Designing a minibinder against a cupin type-2 domain-containing protein

The target is a cupin type-2 domain-containing protein, or possibly one domain of it: MPTDLSSQYVFLDAAGHATALAGGDAFWSQPKEDLARYGRGWLVSEYACARDWPQWEMHPQADEIVRLMAGAADLHLEGPAGARVVRLRAGDAYVVPRGAWHTLKVVESCRILHITMGAGTQHRPV

The starting binder has 65 residues and three helices: GEAEDVILFLLGKALRQALQQGDPEAAEAILKRFFGDDDDDDEDYKIMREILENYAEKMEEEEKQ

The two are predicted to dock like this:
Amino acid sequence: MPTDLSSQYVFLDAAGHATALAGGDAFWSQPKEDLARYGRGWLVSEYACARDWPQWEMHPQADEIVRLMAGAADLHLEGPAGARVVRLRAGDAYVVPRGAWHTLKVVESCRILHITMGAGTQHRPV
Amino acid sequence: GEAEDVILFLLGKALRQALQQGDPEAAEAILKRFFGDDDDDDEDYKIMREILENYAEKMEEEEKQ
């Protein structure tokens, strides 16, 4: 069976093993120690986004890949090179540099693919 | 890299997903699962709580439009 990223995730660990994971309540109800391991590799996730993000986010350990699968959004970044806004349309990918604070503002209701190493992630309100 | 650091990544993802789905009770439950009763003074908890509360206020304002 193909993996359906609308309802599942893929975890790619440091050794190169990829594992399909059930999404939704089954994923988020796992014990804290089990969930913690998913930040020490890359989590592949995709979901709909119809509202601006409620937070800025920063991943310090590795670059993140984002790809807009449908719709349109503005990716706002803050980093050492200053503030930037990148318009993403369906099909566009962008490499979010590690250490860059970023948030998303929706232009047209969208779906976004993320490939993220999450260890050390920080948040702040918009 | 402690478990807490990785949990914040997952928590931010979970909170965002719950709020995109219009399910603030799920967002609340996720927050309580990871921080517990003794974390009211935890700075990460305060940040995530503020994010949740700002979203709830924005939703109420939009409903009044």

The target site has a hydrophobic patch at F27, W28 and L35, a strand surface carrying L43, Q55, E57 and T116, and two flanking stretches, C49 to P54 and G118 to P125. The binder lays helix 1 across this site, with helix 2 beside the hydrophobic patch and helix 3 against the flanks. All structures and outcomes here are computed rather than measured, so every effect on binding is a prediction.

Each mutant is compared with its parent, the best design so far. Target residues are labelled as such, and all others belong to the binder.

1. I47F+Y55N changes helix 3, where I47 rests on target H123 and Y55 on target R51 and P54. The pair is predicted to be harmful. F47 spreads across target H123, R124 and P125, but E50 and I51 lose contacts there, and N55 only grazes target R51. The larger ring may displace its neighbors, while asparagine seems too short to replace the tyrosine.

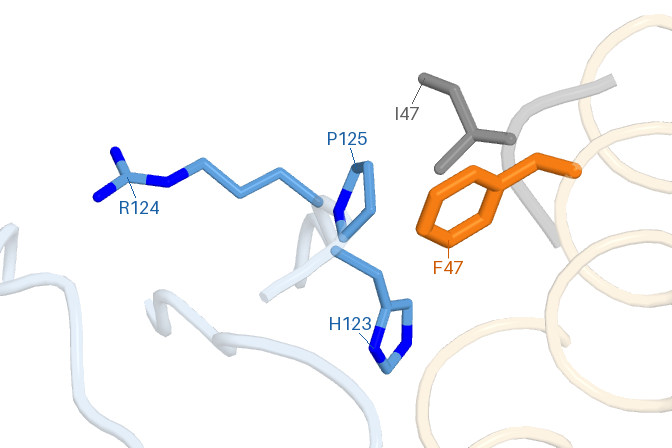
I47F beside target H123, R124 and P125, with the old side chain in gray, the new one in orange and target residues in blue. The close-ups each come from a single predicted structure, whose polar contacts are dashed; some don't hold up in repeat predictions, and the text doesn't count them.

2. V6D+G36D puts acids in two loops. V6 touches target A36, G39 and A119, while G36 has no stable partner. The modelled interface improves, and this mutant becomes the parent. D6 keeps only target A36, D36 stays free, F9 shifts toward target Y38 and G39, and L11 meets target W28. An acid may suit the nearby target R40, though neither edit is tested alone.

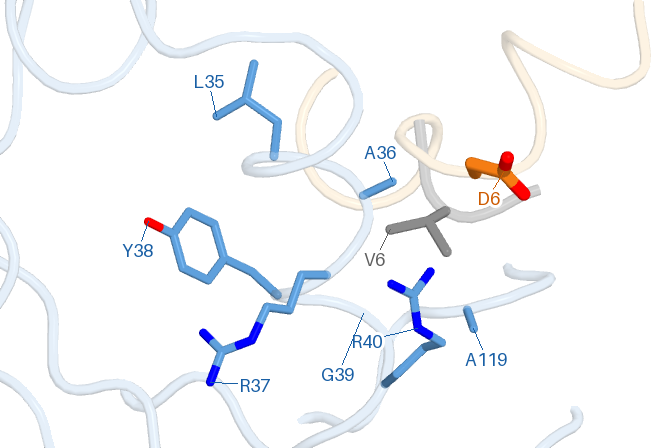
V6D with target A36, G39, R40 and A119.

3. D6R+F34M replaces the aspartate against target A36 and a helix 2 ring against target W28. The result is a predicted loss. Both contacts survive, and the M34 backbone hydrogen-bonds to target K32, but R6 brings a positive charge close to target R40. Repulsion is a plausible cause.

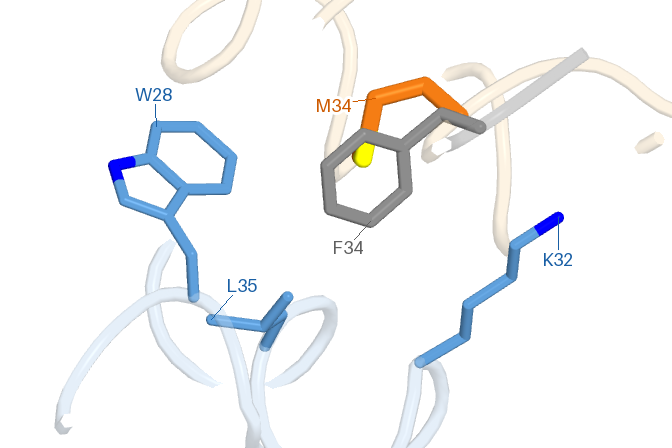
F34M with target W28, K32 and L35.

4. In R16L+I47L+N54A, the original arginine lies along target W53, P54 and Q55 and forms a salt bridge with target E57. I47 touches target H123, and N54 skims target P125. The predicted effect is strongly negative. L47 widens its contacts, but L16 cannot pair with the acid, and the backbone hydrogen bond from G12 to target Q55 disappears. Losing these polar links probably outweighs the added packing.

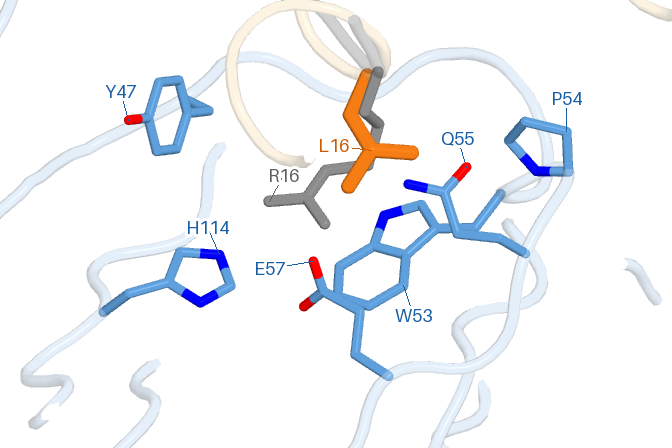
R16L among target W53, P54, Q55 and E57.

5. L11V+K13L+I51N+Y55L edits two helices. L11 touches target W28, K13 target Y47, I51 target P54, Q55, R124 and P125, and Y55 target R51 and P54. The modelled interface deteriorates sharply. L13 keeps its partner, but V11 and L55 lose theirs, and N51 holds only target Q55, with a hydrogen bond. Reduced hydrophobic coverage is a likely contributor.

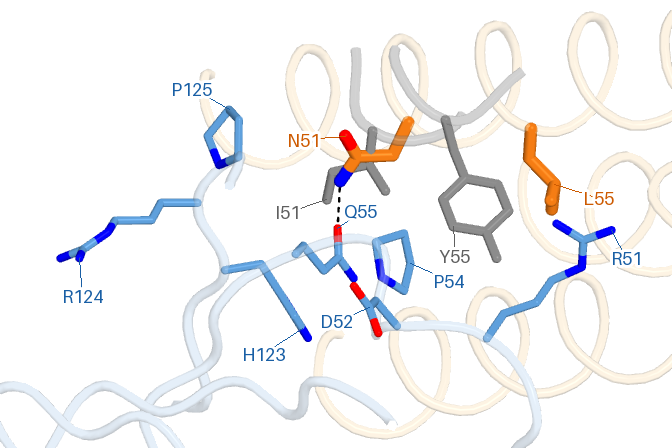
I51N and Y55L with target R51, P54, Q55, R124 and P125.

6. A3N+F9H+L11W alters the binder's N-terminal end. A3 brushes target K32, F9 sits against target Y38, G39, G118 and T121, and L11 meets target W28. A large predicted loss follows. H9 stays in roughly the same area, while W11 contacts target H123 instead and L10 loses target F27. The bulky tryptophan or the more polar histidine may unsettle helix 1.

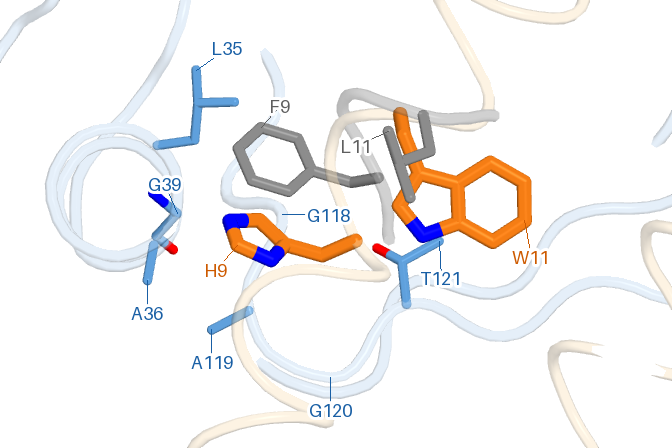
F9H and L11W near target G39, G118, A119 and T121.

7. F9Y+K13W+G22H+K58H changes the same phenylalanine, the lysine on target Y47, and two residues in faint contact with target R51 and D52. The combination is predicted to be deleterious. Y9 hydrogen-bonds to the backbone of target L35 and G39, H22 bonds to target R51, and W13 moves onto target L43 and T116. R16 loses target Q55, perhaps because the tryptophan crowds the strand surface.

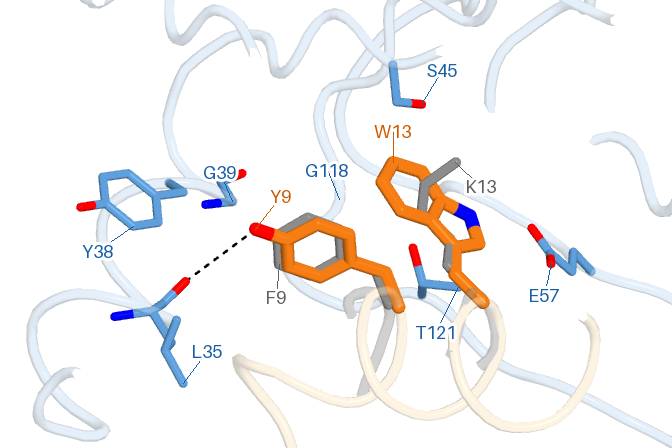
F9Y and K13W with target L35, G39, S45 and G118.

8. D6R+F9L+Y55R replaces the acid on target A36, the ring between target G39 and G118, and the tyrosine on target R51 and P54. The predicted effect is negative. L9 reaches target T116 but leaves target Y38 and G39, and R55 retains only target P54. Both arginines may be poorly placed, since R6 again approaches target R40 and position 55 neighbors target R51.

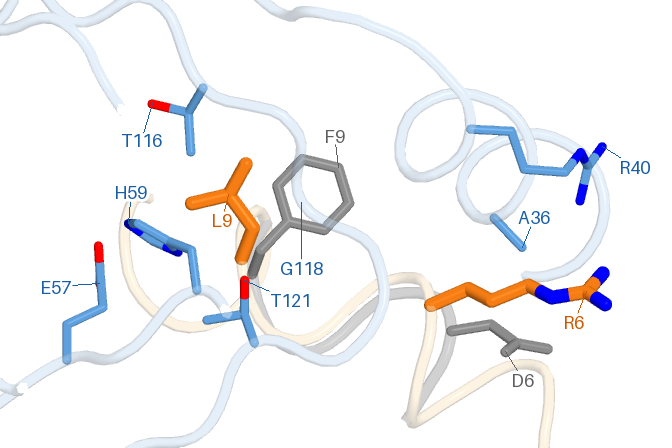
F9L and D6R with target A36, R40, T116 and G118.

9. F9T+K13M+Q20N+G22A runs along helix 1 into the next loop. F9 lies by target G39 and G118, K13 on target Y47, and G22 at the edge of target R51. Q20 touches target C49 and hydrogen-bonds with target R51. This mutant is predicted to be very harmful. It has no reliable modelled placement, so contacts cannot explain the result.

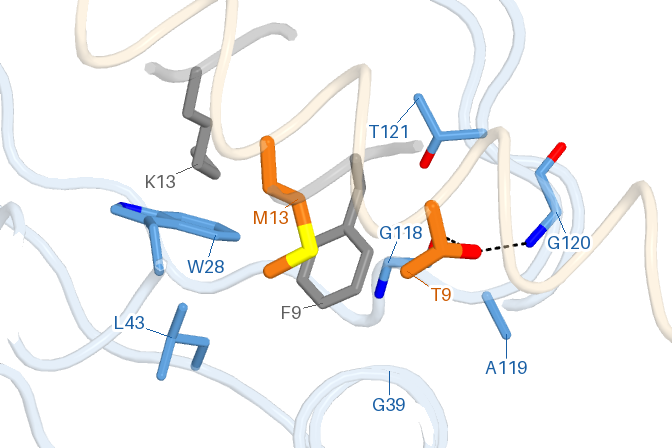
F9T and K13M with target W28, L43, G118 and T121.

10. F9M+L10S+I51T changes three hydrophobic residues: F9 by target G118, L10 on target F27, W28 and L35, and I51 between target P54 and P125. The predicted loss is large. M9 reaches target L43, but S10 keeps only target W28, and T51 gives up target R124 and P125. Small polar side chains probably cover these surfaces poorly.

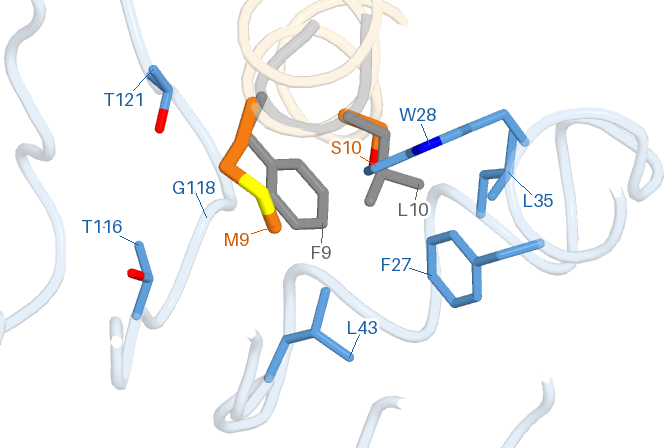
F9M and L10S with target F27, W28, L35 and L43.

11. G12D+R16M+Q20F edits three helix 1 residues that make polar links, to target Q55, E57 and R51 respectively. The modelled interface deteriorates greatly. D12 hydrogen-bonds to target Q55 and H123 but sits near target E57, M16 has no salt bridge, and F20 packs without hydrogen bonds. Trading attraction to the target acid for repulsion is likely costly.

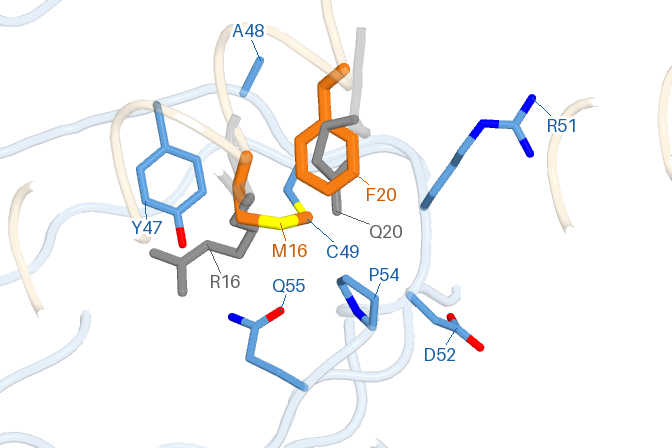
Q20F and R16M with target C49, R51, P54 and Q55.

12. In D5P+L8S+Q20N+M48H, D5 only brushes target G120, as L8 does target T121 and H123. Q20 engages target C49 and R51, and M48 leans on target H123. The set is predicted to be beneficial and is carried forward. P5 settles against target K32 and E33, and N20 hydrogen-bonds to the backbone of target A50 and R51, while S8 and H48 keep the old contacts. D6 now bonds to the backbone of target G120, and F9 returns to target H59 and T116. Better seating at both ends of helix 1 may explain the gain.

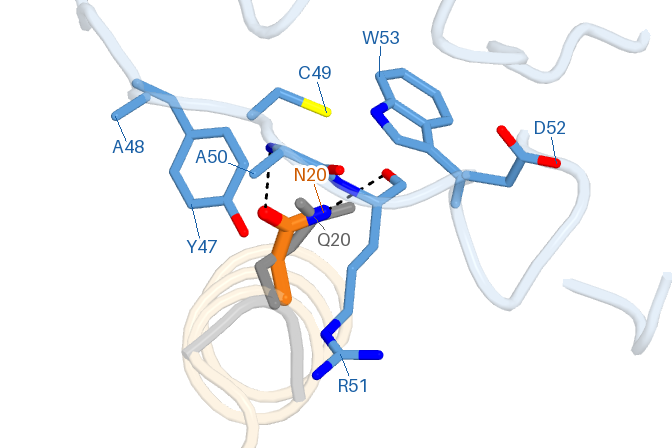
Q20N beside target C49, A50 and R51.

13. F9Q+G12H+R16L+F34Y replaces the ring on target L43, H59, T116 and G118, the glycine bonded to target Q55, the arginine paired with target E57, and the ring on target K32 and L35. It is predicted to be strongly deleterious. No dependable bound arrangement emerges, leaving the cause open, although R16L also features in the large loss of mutant 4.

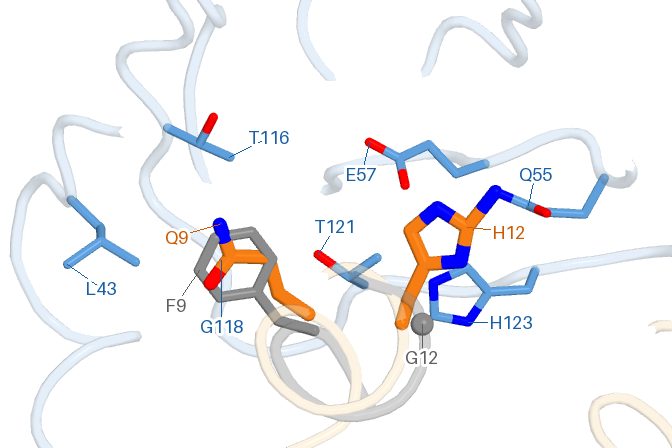
F9Q and G12H with target L43, Q55, E57 and T116.

14. F9Y+Y55E+M59I changes the ring on target H59 and T116, plus two helix 3 residues that now only graze target R51. It brings a predicted gain and becomes the parent. Y9 hydrogen-bonds to target T116, while target R51 gains salt bridges from E55 and E62 and packing from I59. Charge pairing and the new hydroxyl may both help. F9Y also appears in the losing mutant 7, but with a different parent, companion edits and bonding partners.

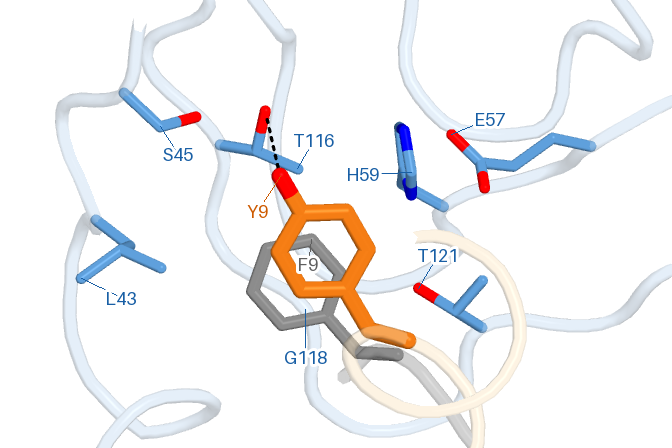
F9Y among target H59, T116, G118 and T121.

15. L10F+Y45F+E50Q alters the leucine on target F27, W28 and L35, a tyrosine with no lasting target contact, and the glutamate on target P125. The mutant is predicted to be neutral, so the parent stays. F10 adds target Y38, G39 and L43, and Q50 keeps its partner, but Y9 loses its bond to target T116. These effects may cancel.

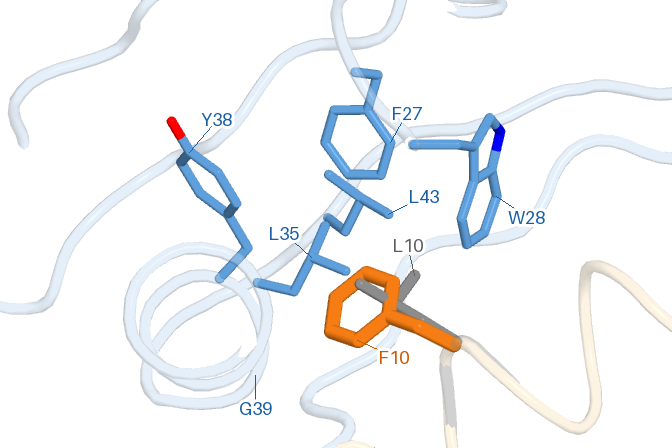
L10F with target F27, W28, L35, Y38 and L43.

16. L10V+G12R+I47M+I51A changes L10 on the hydrophobic patch, G12 at target Q55, I47 on target H123, and I51 between target P54 and P125. The predicted effect is heavily negative. R12 forms a salt bridge with target E57, yet the binder shifts, R16 loses its packing on target W53, P54 and Q55, and A51 hardly reaches the target. The arginine may need more room than position 12 offers, while alanine removes support from helix 3.

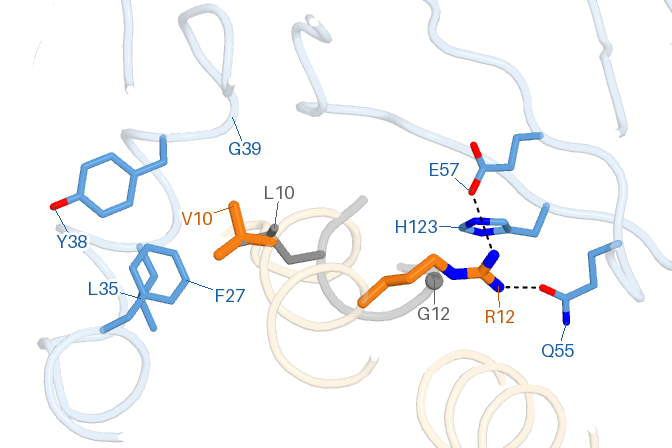
L10V and G12R with target F27, L35, Q55 and E57.

17. I7V+L10W edits the loop residue on target K32 and A36 and the leucine on target F27, W28 and L35. The pair is predicted to be harmless, with no clear gain, and is not kept. W10 adds target Y38 and L43 and hydrogen-bonds to the backbone of target L35, which V7 also touches. Y9 again loses its bond to target T116, suggesting that a larger residue fits at some cost to its neighbor.

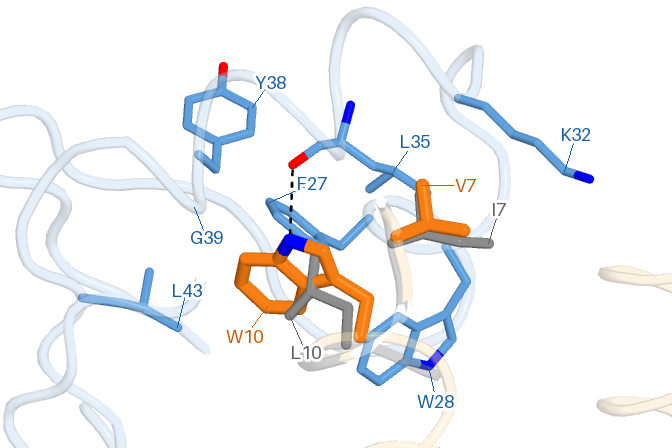
L10W and I7V with target F27, W28, K32, L35 and Y38.

18. G12Y+R33H replaces the glycine bonded to target Q55 and a helix 2 arginine that hydrogen-bonds to the backbone of target W28. The outcome is a large predicted loss. The binder cannot be placed with confidence, so there are no new contacts to interpret. Crowding at position 12 would fit the other substitutions there, though R33H may contribute.

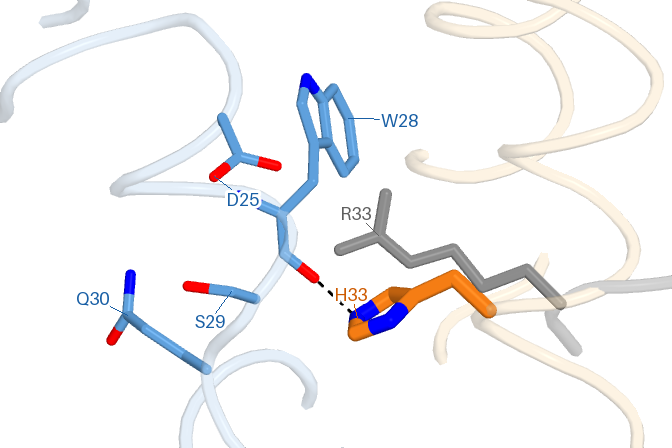
R33H near target D25, W28, S29 and Q30.

The best design overall is mutant 14, which carries V6D+G36D, D5P+L8S+Q20N+M48H and F9Y+Y55E+M59I. It shows a large predicted gain over the start, and its interface is modelled with confidence.

Its sequence is: GEAEPDISYLLGKALRQALNQGDPEAAEAILKRFFDDDDDDDEDYKIHREILENEAEKIEEEEKQ

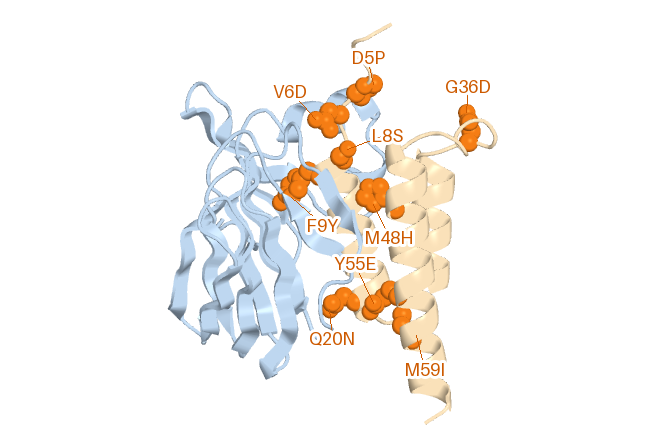
The final complex, with the target in pale blue, the binder in pale orange and side chains that differ from the start as orange spheres.

Because every mutant combines edits, the preferences of single positions remain inferences. The predictions favor an interface carried by helix 1. They point to an aromatic ring at position 9, with tyrosine able to bond to target T116, and a sizeable hydrophobic residue at 10 for target F27, W28 and L35, where leucine seems sufficient. Further along, they favor glycine at 12 against target Q55, arginine at 16 for target E57, and an amide at 20 for the target backbone around R51.

Around that helix, the favored design has proline at 5 against target K32 and E33, aspartate at 6 by target G120, and isoleucine at 51 spanning target P54 and P125. Glutamates at 55 and 62 join isoleucine at 59 around target R51.

The predictions argue against arginine at 6 or 55 near the target's own arginines, anything larger than glycine at 12, a nonpolar replacement at 16, and small or polar residues at 10 and 51. They favor keeping the central packing and polar links intact while matching the charges and backbone groups at the edges of the site.